Side-chain variants of a minibinder for ClpS

The target is the ATP-dependent Clp protease adapter protein ClpS from Gammaproteobacteria.

Target sequence: MVLFNDDYTPMDFVVEVLEVFFNMDREKATKIMLTVHTQGKAVCGLFTRDVAETKAMQVNQYARESQHPLLCEIEKDS

Starting binder sequence: SSSFLRRRRFLFLGMFEDENGNVQVFLFEVYEEDFEGYDEERVRRVFRRHRRRFREEFREFRRRRRQ

Every structure and binding outcome here comes from a computed prediction, not a measurement.

The first mutant, with the starting binder as its parent, is F12K. Binder Phe12, on the first strand, rests against target Met1. Predicted affinity falls, and the parent is kept. The mutant cannot be placed reliably on the target, but a charged lysine is plausibly a poor substitute in a nonpolar contact.

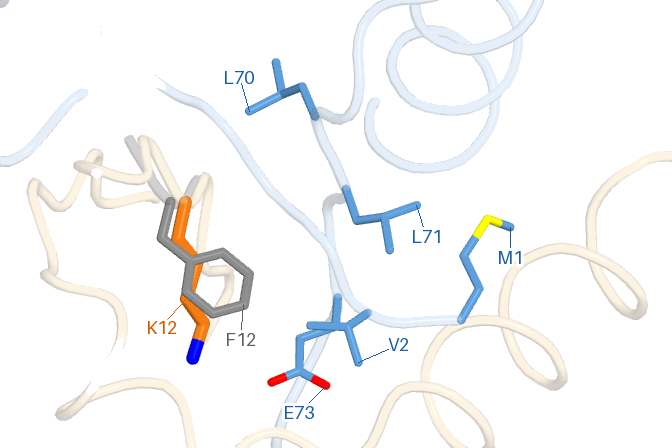
F12K, with the old side chain in gray, the new one in orange, and target residues including Met1 and Leu71 in blue. Dashes in these pictures mark polar contacts in a single prediction; only those that persist from model to model count as bonds in the text.

M15I+V25L alters both binder strands. Met15 touches target Phe22, Ala52, Ala56, Cys72 and Ile74, while Val25 touches target Phe22, Cys44, Gly45 and Phe47. The pair is predicted to impair binding and is dropped. No dependable complex emerges. Both replacements remain hydrophobic, so shape may matter around target Phe22, although either mutation could be responsible.

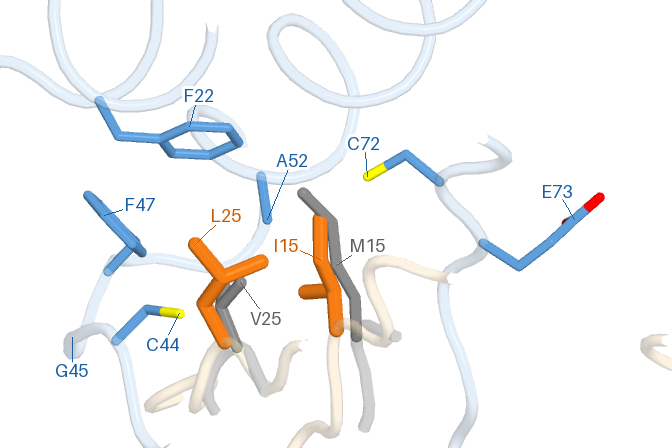
M15I+V25L near target Phe22, Cys44, Phe47, Ala52 and Cys72.

E29P replaces a second-strand glutamate that contacts target Val36 and shares a backbone hydrogen bond with target Gly40. Predicted affinity falls, so Glu29 stays. The bound arrangement is uncertain, but proline lacks an amide hydrogen and restricts the backbone, which could disturb this pairing.

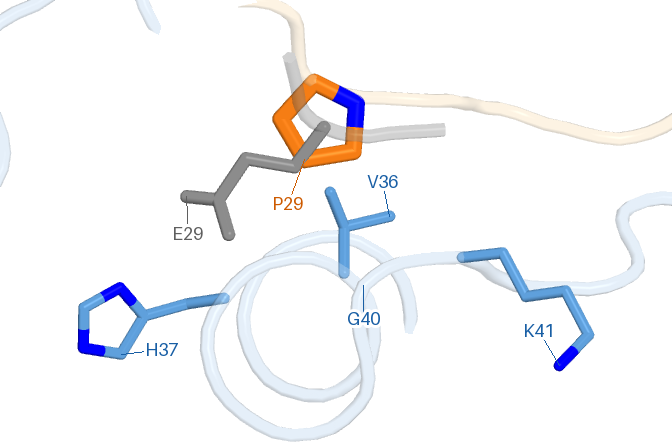
E29P beside target Val36, His37, Gly40 and Lys41.

F12L+E17Y changes the binder's contact with target Met1 and also replaces Glu17, which touches target Lys76 and forms a salt bridge with target Arg49. This mutant is predicted to impair binding and is set aside. Its contacts cannot be assigned with confidence. Tyrosine cannot keep the salt bridge, but the loss of the ring at position 12 may also contribute.

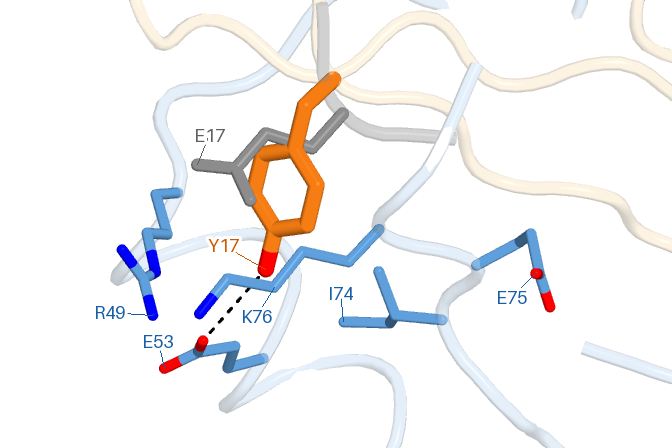
E17Y near target Arg49, Glu53 and Lys76.

In L11F, the original first-strand leucine touches only target Val14. Predicted affinity rises, and this mutant becomes the parent. Phe11 reaches target Thr9, Met11, Met33 and Val36 as well as Val14, suggesting that the ring fills a largely hydrophobic site that leucine left partly empty. Nearby, binder Arg9 gains a salt bridge with target Asp7 and a backbone hydrogen bond with target Tyr8.

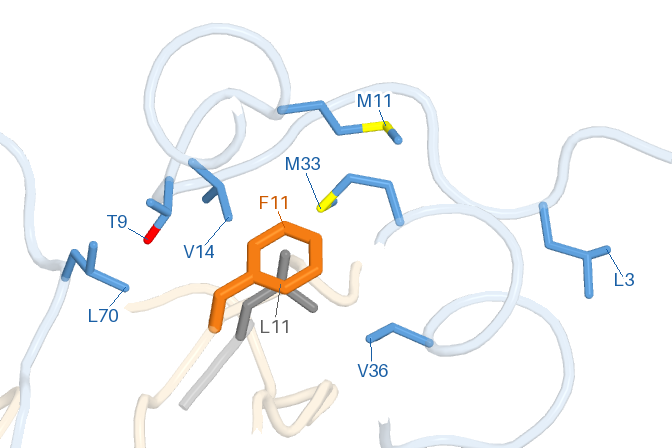
L11F among target Thr9, Met11, Val14, Met33 and Val36.

E57W+F58P lies in the binder's helix, where Glu57 forms a salt bridge with target Lys41 and Phe58 grazes target Asp77. Predicted affinity falls sharply, and the parent stands. The model gives no trustworthy placement. Proline may break the helix, and tryptophan removes a complementary charge, but their effects cannot be separated.

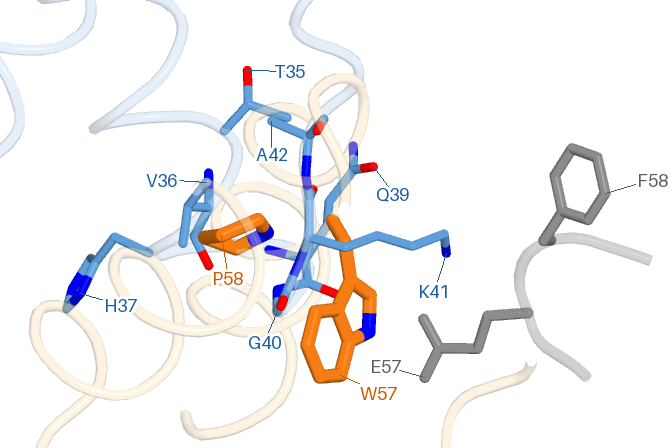
E57W+F58P laid onto the parent's pose, with target Val36, Gln39 and Lys41.

F47Y adds a hydroxyl to a ring on the binder's helix that lies against target Leu71, Glu73 and Glu75. The mutation is predicted to improve binding and is carried forward. Tyr47 keeps those contacts and adds a hydrogen bond to target Glu75. Although contacts also shift elsewhere, the likely benefit is that tyrosine suits both the nonpolar and the acidic parts of this surface.

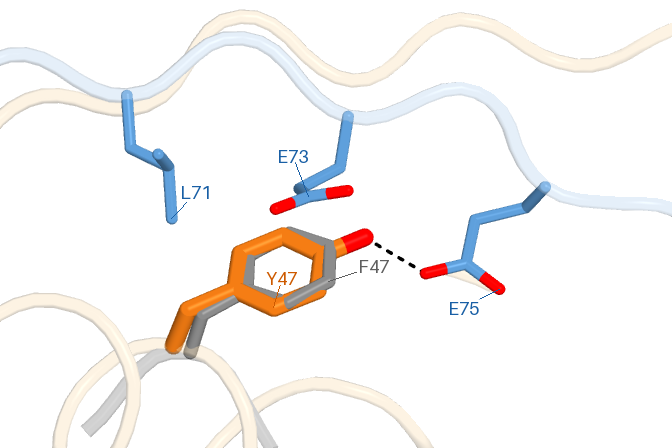
F47Y against target Leu71, Glu73 and Glu75.

Y47D exchanges that ring, with its hydrogen bond to target Glu75, for a short acidic side chain. Predicted affinity falls steeply, so Tyr47 is retained. With no reliable complex to inspect, a reasonable inference is that aspartate gives up the ring's packing and is repelled by the target's glutamates.

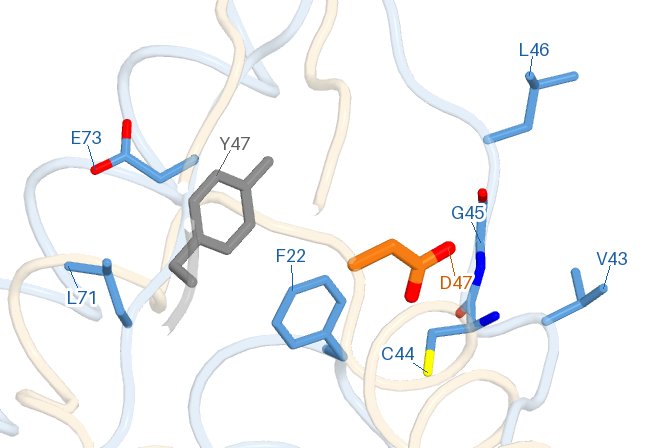
Y47D superimposed on the parent's pose, with target residues including Leu46, Leu71 and Glu73.

Next comes F12K+R62F. In the current parent, Phe12 contacts target Leu71 and Arg62 forms a salt bridge with target Asp77. The combination is predicted to impair binding severely and is discarded. Its position on the target is unresolved. F12K was unfavorable alone in an earlier parent, and removing the arginine's charge may add to the cost.

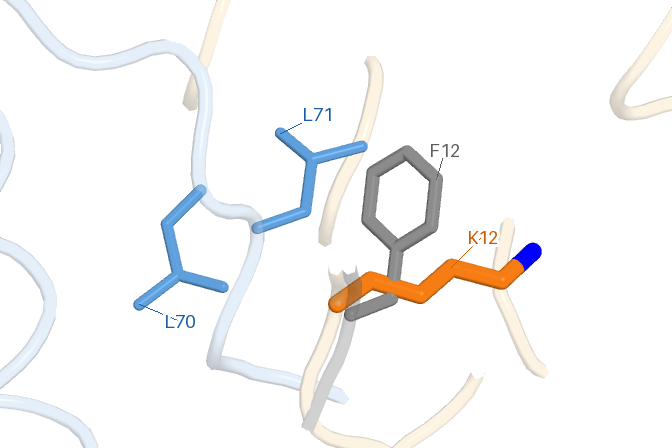
F12K beside target Leu70 and Leu71.

D34V+F35P changes the end of the binder's second strand and the adjoining loop, where neither original residue has a steady target contact. Predicted affinity rises, and both mutations join the parent. Val34 now packs against target Tyr8, which Pro35 just brushes. Binder Arg8 also meets that tyrosine, and binder Arg9 gains backbone hydrogen bonds with target Asp6 and Tyr8. The gain may reflect new packing, a stiffer loop or both.

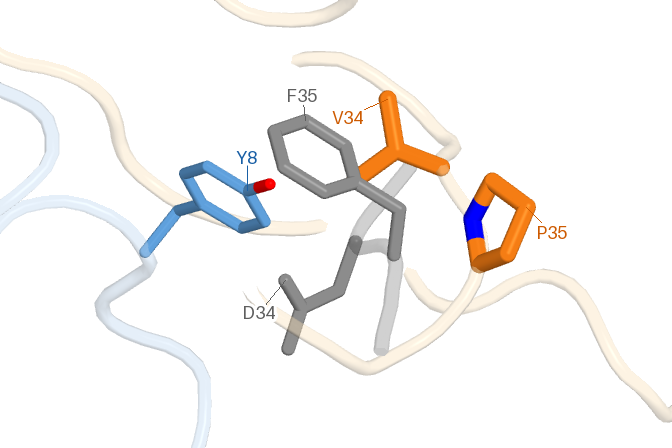
D34V+F35P next to target Tyr8.

V23M lengthens a second-strand residue that touches target Arg49 and Ala52 and pairs with the backbone of target Phe47. Predicted affinity is essentially unchanged, and the parent keeps valine. Met23 makes the same contacts, so its extra length appears to offer little.

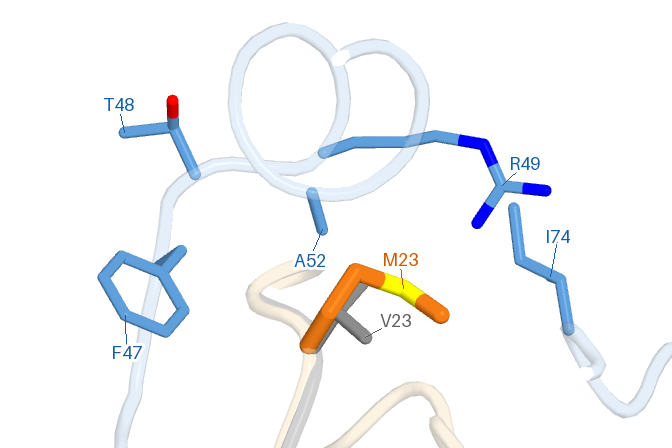
V23M near target Phe47, Arg49 and Ala52.

L13G+R51K removes a side chain that contacts target Phe22 and Cys72, and shortens one that forms a salt bridge with target Glu75. Together they are predicted to impair binding, and neither is kept. Gly13 preserves the backbone hydrogen bonds to target Leu71 and Glu73 but loses the packing. Lys51, though still positive, loses the salt bridge and scarcely reaches the glutamate. Either loss could explain the result.

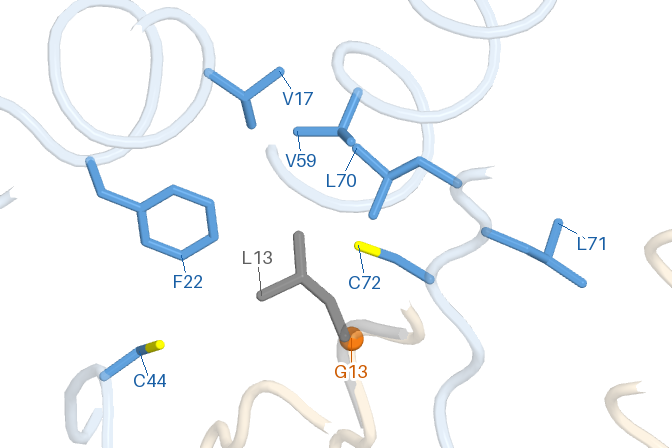
L13G with target Phe22, Leu71 and Cys72.

R51Y+E57Q replaces helix residues that form salt bridges with target Glu75 and Lys41, respectively. Predicted affinity falls, leaving the parent in place. Tyr51 and Gln57 still touch the same partners, but as neutral side chains they form no salt bridges. Charge pairing therefore seems useful at one or both sites.

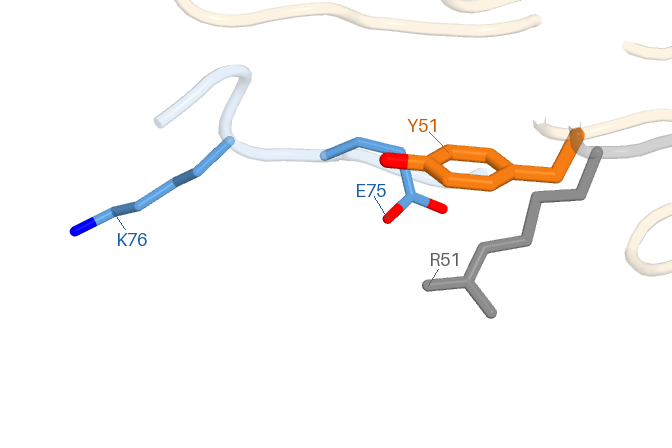
R51Y beside target Glu75 and Lys76.

F11V shrinks the binder side chain that spans target Thr9, Met11, Val14, Met33 and Val36. It is predicted to impair binding, and Phe11 remains. Val11 keeps its backbone hydrogen bond to target Thr9 but packs only against that residue and target Val14. Like the original leucine, valine appears too small to fill the site.

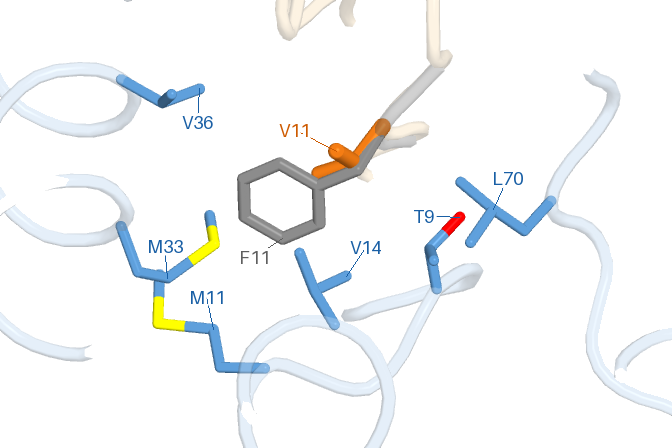
F11V among target Thr9, Met11, Val14, Met33 and Val36.

In R7H+R9H, the outgoing Arg7 only skims target Asp6, whereas Arg9 forms a salt bridge with target Asp7 and backbone hydrogen bonds with target Asp6, Tyr8 and Thr9. Predicted affinity falls, so the arginines stay. His9 touches and hydrogen-bonds to target Asp7, but the salt bridge and backbone pairing disappear. This makes position 9 the likelier cause, although neither mutation is tested alone.

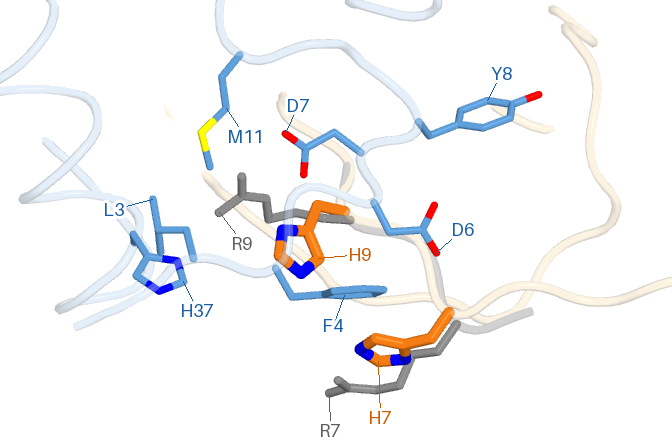
R7H+R9H near target Asp6, Asp7, Tyr8 and His37.

L13V shortens the binder leucine that lies against target Phe22 and Cys72. Predicted affinity holds about level, and the parent is retained. Val13 keeps the backbone pairing and the contact with target Cys72, while trading target Phe22 for Leu70. A smaller hydrophobic residue is apparently tolerated here, perhaps because the new contact offsets the lost one.

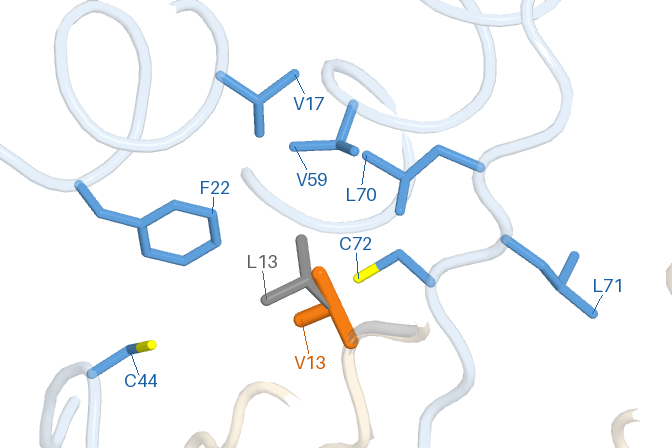
L13V with target Phe22, Leu70 and Cys72.

The best design of the series is the starting binder with L11F+D34V+F35P+F47Y, a combination predicted to improve binding greatly.

Final binder sequence: SSSFLRRRRFFFLGMFEDENGNVQVFLFEVYEEVPEGYDEERVRRVYRRHRRRFREEFREFRRRRRQ

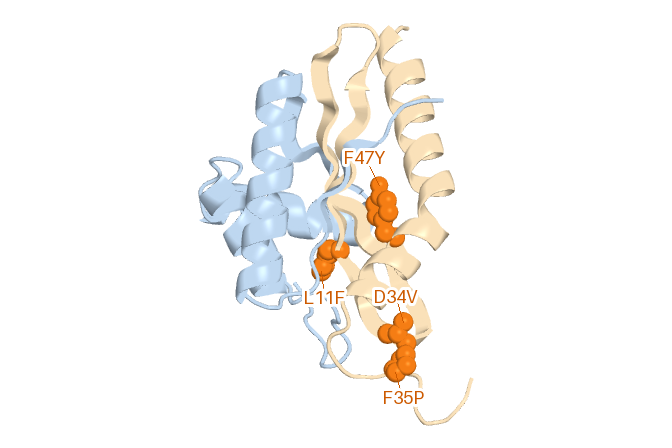
The whole final complex, with the target in pale blue, the binder in pale orange, and side chains that differ from the start as orange spheres.

Against ClpS, the predictions favor a binder whose strands pair with the target's backbone and bring hydrophobic side chains of suitable size to its surface. Binder position 11 does best with phenylalanine, which reaches target Met11, Met33 and Val36. Position 13 accepts leucine or valine, and position 23 valine or methionine. Binder Phe12 is worth keeping, as is the Met15 and Val25 pair around target Phe22. Binder Val34 and Pro35 are favored together beside target Tyr8.

Around this core, the predictions favor polar groups that complement the target's charges. The clearest case is binder Tyr47, which packs against target Leu71 and hydrogen-bonds to target Glu75. Double mutants also support, less directly, binder Arg9, Arg51 and Glu57 opposite target Asp7, Glu75 and Lys41, respectively. The changes to avoid are a small side chain at binder position 11, lysine at 12, aspartate at 47, proline at 29 and probably within the helix, and replacements that give up the salt bridges.